# Shaping a minibinder against a PRORP pentacotripeptide-repeat region

The target is the pentacotripeptide-repeat region of a PRORP domain-containing protein from fabids.

Target sequence: MVLNSMAEHGISPTMVHYACVVDLLGRTGHLNEGYDIIKNLPCKPSMSILESLLGACSAHGNVELAEKLCGMMIETDPEKAGPYVMLSNIYNASERWIDAGRVRSNLEGRELRKDPGFSALLVD

Starting binder: SMFRIIKKAIVALAEEIGLEDLAEELEESVKTREELEEFGQRVAEYIRRPGSPEAEKYVRILEALLEILESEAEND

Predicted structure:
Amino acid sequence: MVLNSMAEHGISPTMVHYACVVDLLGRTGHLNEGYDIIKNLPCKPSMSILESLLGACSAHGNVELAEKLCGMMIETDPEKAGPYVMLSNIYNASERWIDAGRVRSNLEGRELRKDPGFSALLVD
Amino acid sequence: SMFRIIKKAIVALAEEIGLEDLAEELEESVKTREELEEFGQRVAEYIRRPGSPEAEKYVRILEALLEILESEAEND
Repeated sequence: MVLNSMAEHGISPTMVHYACVVDLLGRTGHLNEGYDIIKNLPCKPSMSILESLLGACSAHGNVELAEKLCGMMIETDPEKAGPYVMLSNIYNASERWIDAGRVRSNLEGRELRKDPGFSALLVD
Repeated sequence: SMFRIIKKAIVALAEEIGLEDLAEELEESVKTREELEEFGQRVAEYIRRPGSPEAEKYVRILEALLEILESEAEND
């Protein structure tokens, strides 16, 4: 079942509009509605839309939705540290220190695999 | 559906700018896409009256909501 787009994809003026709507819903506390818009987008959500709603989750203390958004962001760009840092901060604000530590350890493990050996510059 | 999400977004906008009676009317009375579009235009006219820079921001958001609603309606 293939969508026969008439090659009319390019323009996404709707993505700019969706970003405005998600921002409105986020800052007014309607986080689930913002997520529903993201889930119903006709195309893949941009990183900036995801980041906007994640920031709103942080401001309103919605850990469950923050976890979902961070998962989507990591799938999109696993090398970005931002989602891990935000999730860790949200866990810490909710006094979920073990979860915050786990997320930080995951981030540090990824960084060490990418930048091997810089600690080895130290001479004994 | 996008209709229900857009309706909720316009209600949220109206509440944010202090039009609580209008937000209530929207929630209770608007059942169709046509009614929602008409209602959105009424809200836009109301917002433009003060002519402040903050009003321009809200009008732009409202126009975006209505454009999303129209793009889904696609065709007759």

Every structure and every effect on binding described here is predicted by computer, not measured.

## Helix 1 and the target's Glu33 to Asn40 stretch

Q: In the binder's first helix, Lys8 lies against the target's Glu33 and forms a salt bridge with it. What does K8P do?

A: It is expected to hurt. Pro8 only grazes target His30, although binder Arg4 gains a salt bridge to target Asp36. Proline has no charge to offer and cannot donate a helical backbone hydrogen bond, and both probably matter.

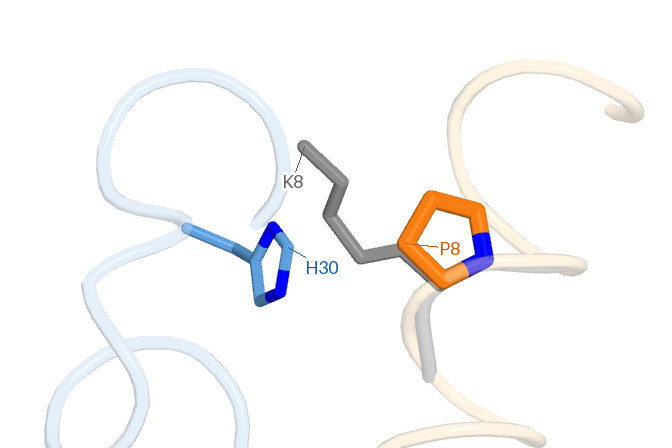
K8P near target His30, with the old binder overlaid on the new pose: old side chain gray, new one orange, target residues blue. Throughout, dashed lines are the polar contacts of just the one model drawn; only those that persist from model to model count as bonds in the text.

Q: Binder Ile5 rests on target Asp36 and Ile37, while Ile61, in helix 4, just brushes target Leu24 and Arg27. How does I5V+I61T fare?

A: It comes out ahead in the prediction and becomes the incumbent, the design that later steps build on and are compared with. Val5 keeps the old contacts and adds target Glu33, Thr61 settles on target Cys20 and Val21, and binder Arg60 reaches target His17. Smaller branched side chains may let the helices sit more snugly, but neither mutation can be credited alone.

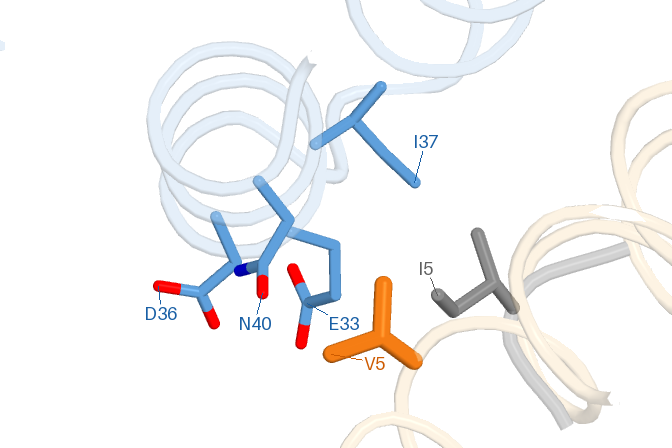
I5V with target Glu33, Asp36, Ile37 and Asn40.

Q: Near the binder's N-terminus, Met2 leans on target Asn40. What happens with M2S?

A: The variant ranks far lower, and the prediction cannot place it reliably on the target. Serine may be too short and polar to cover the surface that methionine does.

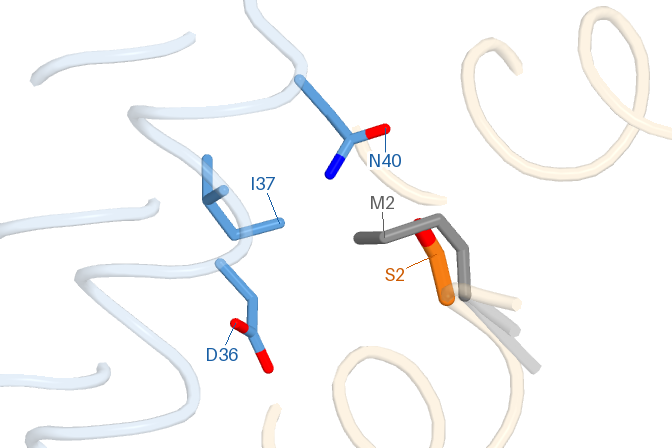
M2S overlaid on the earlier pose, beside target Asp36, Ile37 and Asn40.

Q: And M2H, which puts a ring where binder Met2 meets target Asn40?

A: This too scores far below the incumbent, with no trustworthy binding arrangement. Size alone seems insufficient, so methionine's flexible, nonpolar chain may be what suits the spot.

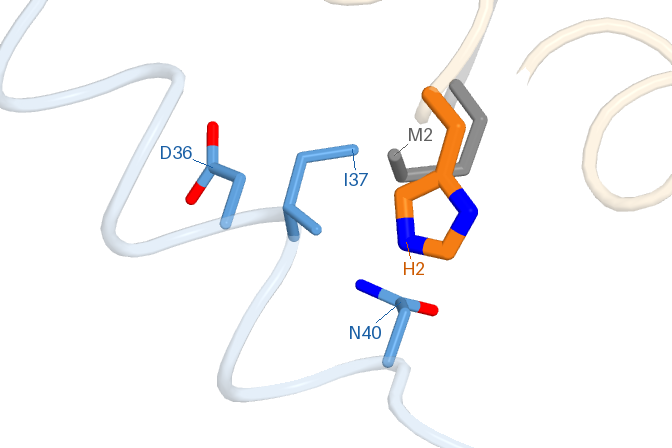
M2H overlaid on the earlier pose, beside target Asp36, Ile37 and Asn40.

## The surface around target Val21 and Leu25

Q: Leu65, in the binder's helix 4, contacts target Val21. Does the isomer swap L65I matter?

A: Yes, it is expected to help, and it is carried forward. Ile65 stays on Val21 while the binder shifts, bringing its Ala12 to target Leu24 and its Ile68 to Val21. The Lys8 salt bridge is lost, as are the target contacts of binder Leu13 and Arg60. Branching nearer the backbone perhaps favors a better seating on this hydrophobic patch.

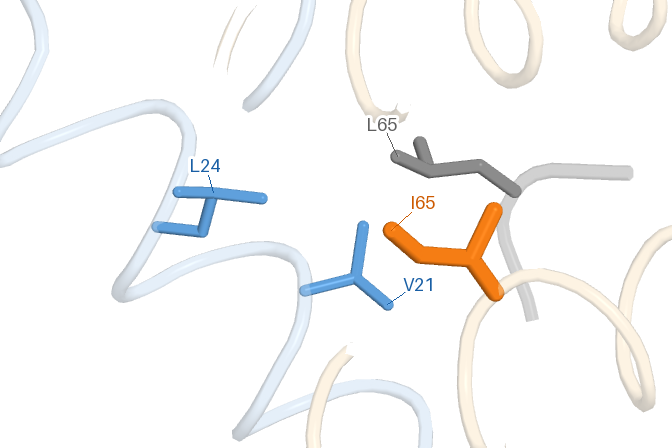
L65I with target Val21 and Leu24.

Q: Ala12, in the binder's helix 1, sits against target Leu24 and Thr28. What comes of A12Y?

A: It falls far behind in the prediction. Tyr12 lies on target Leu25 and His30 and hydrogen-bonds to Glu33, but the binder moves, and its Arg4 loses salt bridges to target Glu33 and Asp36. The ring probably needs more room than the site has, and a new hydrogen bond does not compensate.

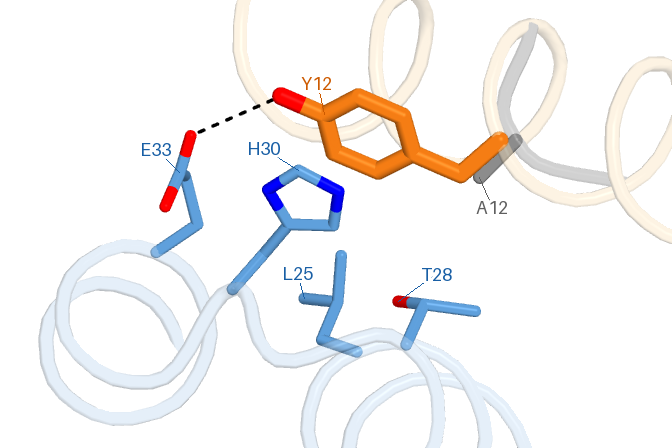
A12Y with target Leu25, Thr28, His30 and Glu33, the old binder overlaid on the new pose.

Q: Binder Lys8 now lies along target His30 and Glu33, and its neighbor Ala9 touches target Leu25. What about K8S+A9I?

A: The pair ranks far lower and yields no dependable model of the complex. Isoleucine may crowd Leu25, serine may leave a gap, or both.

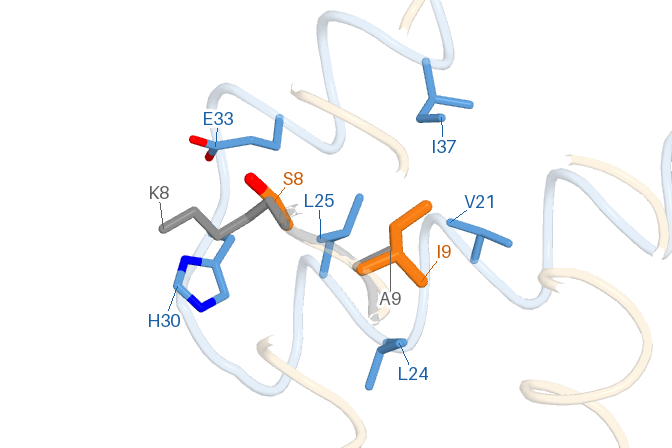
K8S+A9I overlaid on the earlier pose, near target Leu25, His30, Glu33 and Ile37.

## Around target Arg27

Q: In helix 4, binder Lys57 holds its positive charge close to target Arg27, and Leu62 has no lasting target contact. Where does K57F+L62A land?

A: Far below the incumbent in the prediction. Phe57 stacks against Arg27, but binder Glu16 loses its salt bridge to that arginine, and Arg4 its bridge to target Glu33. Ala62, still off the interface, may weaken the binder's own core. Removing a repulsion evidently guarantees nothing when other things change with it.

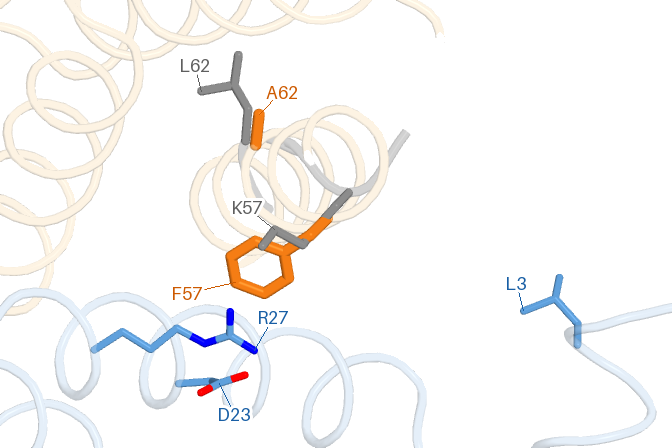
K57F+L62A with target Leu3, Asp23 and Arg27.

Q: Glu16, in the binder's helix 1, pairs with target Arg27, whereas Glu63 in helix 4 has no regular partner on the target. What does E16Q+E63D do?

A: It scores about level, so the incumbent stays. Gln16 gives up the salt bridge and rests on target Thr28, Asp63 remains uninvolved, and binder Leu13 replaces Ala12 on target Leu24. The bridge appears dispensable here, perhaps because packing offsets it.

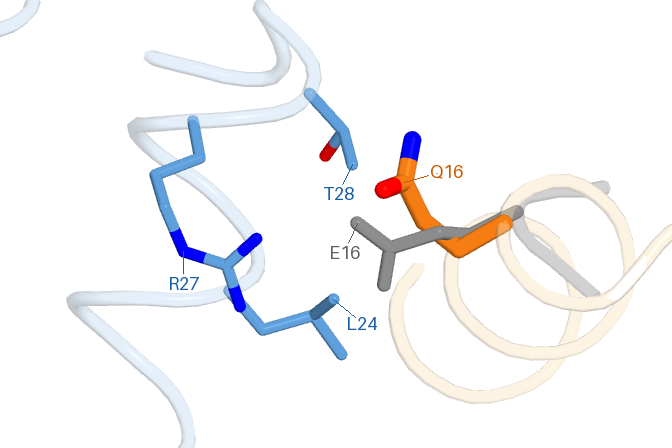
E16Q with target Leu24, Arg27 and Thr28.

## Helix 4 and the target's Pro13 loop

Q: Binder Ile17 makes no consistent target contact, and Glu67, in helix 4, touches target His17. How does I17A+E67V compare?

A: It ranks higher and takes over as incumbent. Val67 lies on Pro13 in a target loop, while Ala17 stays clear of the interface. Binder Glu16 now also packs against target Arg27, and Leu13 takes Ala12's place on target Leu24. Valine plausibly suits proline's nonpolar ring better than a carboxylate would, though I17A may contribute.

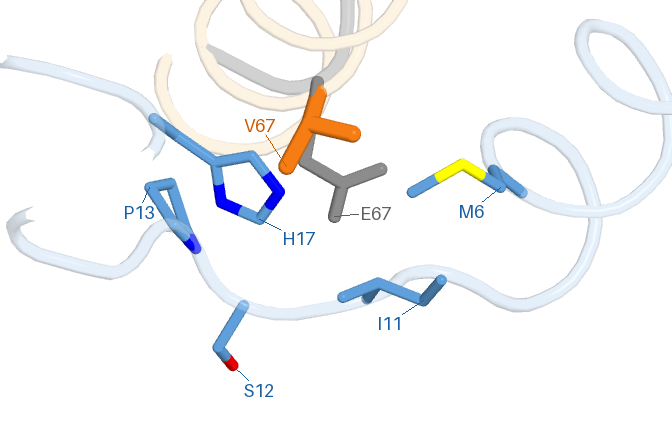
E67V with target Met6, Ile11, Pro13 and His17.

Q: Glu74, near the end of the binder's helix 4, has no stable contact with the target. What is the effect of E74P?

A: The predicted standing hardly moves, and the mutation is not kept. Pro74 is equally detached, though binder Val67 picks up target Met6. A helix end away from the interface probably tolerates proline more easily than position 8 does.

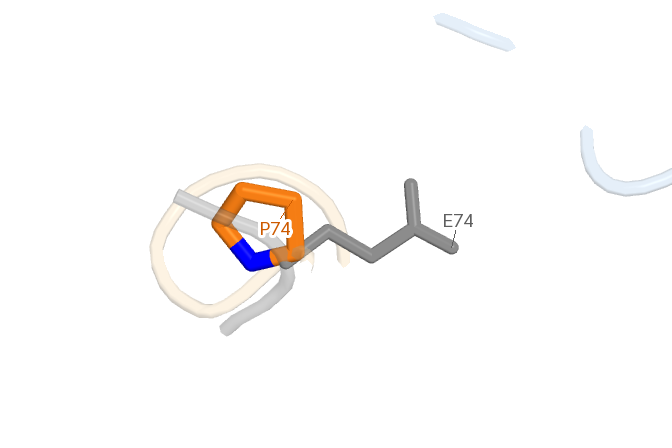
E74P, with no target residue near enough to draw.

Q: Binder Ile68 nestles among target Pro13, Tyr18 and Val21, while Glu70 does not engage the target. What follows from I68Q+E70N?

A: It is expected to hurt badly. Gln68 touches and hydrogen-bonds to Tyr18 but leaves Pro13 and Val21, and Asn70 finds no partner. The binder shifts, taking its Ala9 off target Leu25 and its Ala12 off Thr28. A polar amide in a hydrophobic site is the likelier cause.

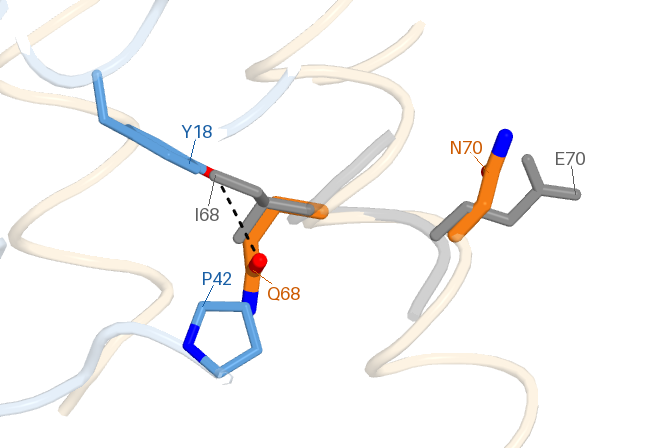
I68Q+E70N with target Tyr18 and Pro42, the old binder overlaid on the new pose.

## Across both helices and the interface rim

Q: Binder Met2 still rests on target Asn40, and Arg48, in a binder loop, skims target Met1. What does M2T+R48F bring?

A: It comes out behind in the prediction. Phe48 finds target Met6, but Thr2 holds no steady contact, and binder Ala9 and Ile65 slip off target Leu25 and Val21. This fits the earlier signs that position 2 prefers methionine, although R48F could share the blame.

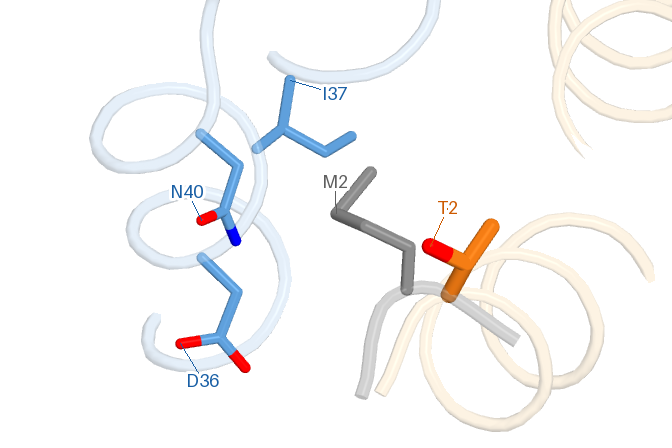
M2T beside target Asp36, Ile37 and Asn40.

Q: Binder Lys8 covers target His30 and Glu33, and Ala12 touches target Thr28. What if both become amides, in K8Q+A12N?

A: The design scores far below the incumbent. Both new residues hydrogen-bond to His30, and Asn12 also to Thr28, yet binder Ala9 and Leu13 leave target Leu25 and Leu24. As with tyrosine, a larger residue at position 12 may disturb the fit, and polar bonds seem a poor trade for leucine packing.

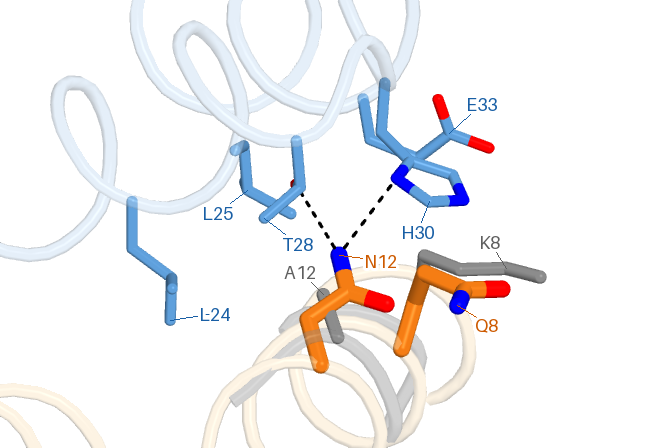
K8Q+A12N with target Leu24, Leu25, Thr28, His30 and Glu33.

Q: In helix 1, binder Arg4 forms a salt bridge with target Glu33, and Glu15 has no settled target contact. How does R4K+E15D do?

A: It ranks about the same, leaving the incumbent in place. Neither new residue holds on to the target, so this salt bridge probably adds little, as is common for exposed ion pairs.

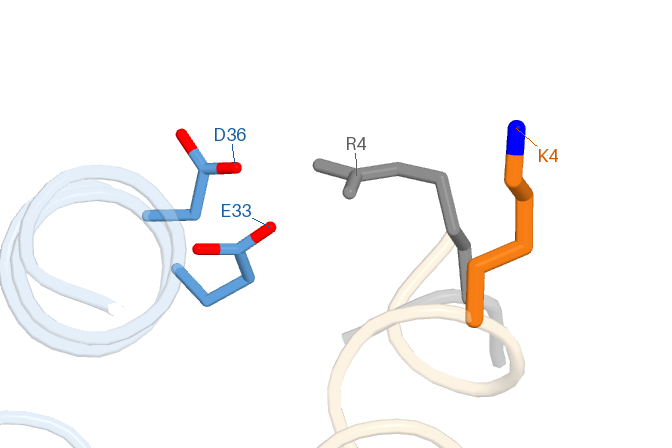
R4K with target Glu33 and Asp36.

Q: Binder Leu62 stands off the interface, and Val67 contacts target Pro13. What is predicted for L62Y+V67N?

A: The pair is expected to hurt. Asn67 turns to target His17 and hydrogen-bonds to it, while Tyr62 makes no steady target contact. Binder Ala9, Leu13 and Ile65 all lose their hydrophobic partners. Position 67 may do better with a nonpolar side chain, but tyrosine could also upset the binder's core.

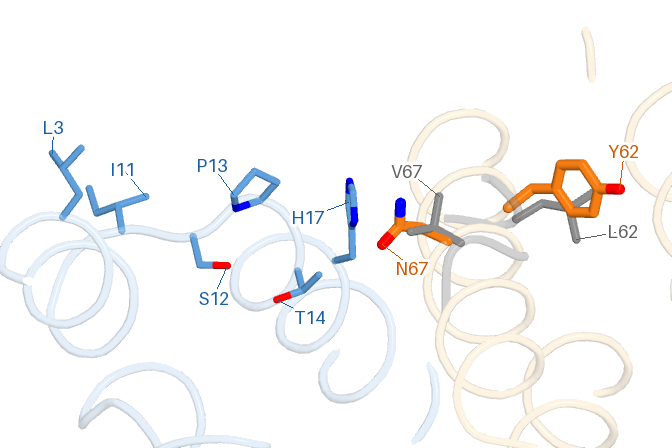
L62Y+V67N with target Leu3, Ile11, Pro13 and His17.

Q: With binder Lys8 on target His30 and Glu33, and binder Leu13 on target Leu24, what does K8A+L13F do?

A: It ends up far behind in the prediction. Ala8 keeps only Glu33, Phe13 scarcely reaches Leu24, and binder Ile65 loses target Val21. The rigid ring may fit poorly where leucine did, and alanine lacks lysine's reach. Their shares cannot be separated.

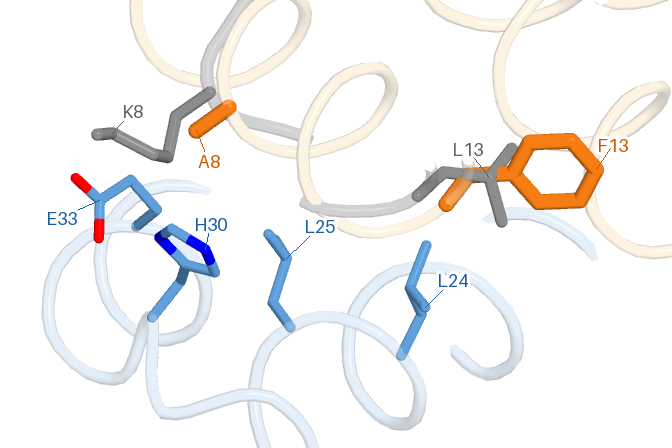
K8A+L13F with target Leu24, Leu25, His30 and Glu33.

Q: Binder Arg4 pairs with target Glu33, and Ile68 sits on target Pro13, Tyr18 and Val21. What about R4Q+I68Q?

A: It ranks far lower. Gln4 lets go of the target, and Gln68 only brushes Tyr18. The binder moves, its Val67 leaving Pro13 and its Tyr58 hydrogen-bonding to target Asp23 and Arg27. Since the Arg4 bridge seemed expendable before, and both designs with Gln68 fall sharply, losing Ile68 is the likelier explanation.

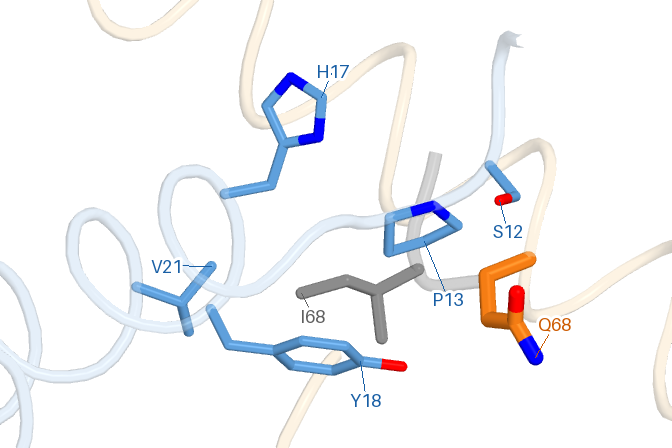
I68Q with target Pro13, His17, Tyr18 and Val21.

## What this target wants from a binder

The best design carries I5V+I17A+I61T+L65I+E67V. It ranks far higher than the starting binder, and its interface is predicted with confidence.

Final binder: SMFRVIKKAIVALAEEAGLEDLAEELEESVKTREELEEFGQRVAEYIRRPGSPEAEKYVRTLEAILVILESEAEND

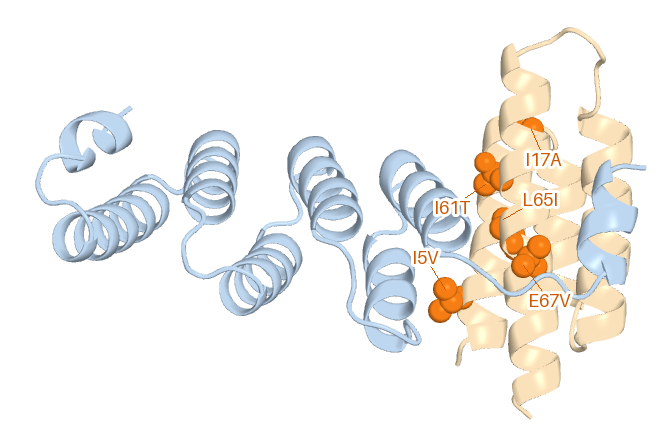
The final complex, target pale blue and binder pale orange, with side chains that differ from the start as orange spheres.

The predictions favor two helices laid closely over a largely hydrophobic surface. On binder helix 1, they favor flexible Met2 against target Asn40, compact Val5 by Ile37, and long Lys8 across His30 and Glu33. Small alanines at positions 9 and 12 meet target Leu25 and Thr28, and binder Leu13 covers Leu24.

On helix 4, they favor branched, mostly nonpolar side chains: binder Thr61 on target Leu24, Ile65 on Val21, Val67 on Pro13, and Ile68 among Pro13, Tyr18 and Val21. The salt bridges from binder Arg4 and Glu16 appear negotiable.

The predictions disfavor replacing binder Met2 or Lys8, adding bulk at positions 9, 12 or 13, and putting polar amides at 67 or 68, though much of this evidence comes from paired mutations. Above all, they argue against buying new hydrogen bonds at the cost of close hydrophobic packing.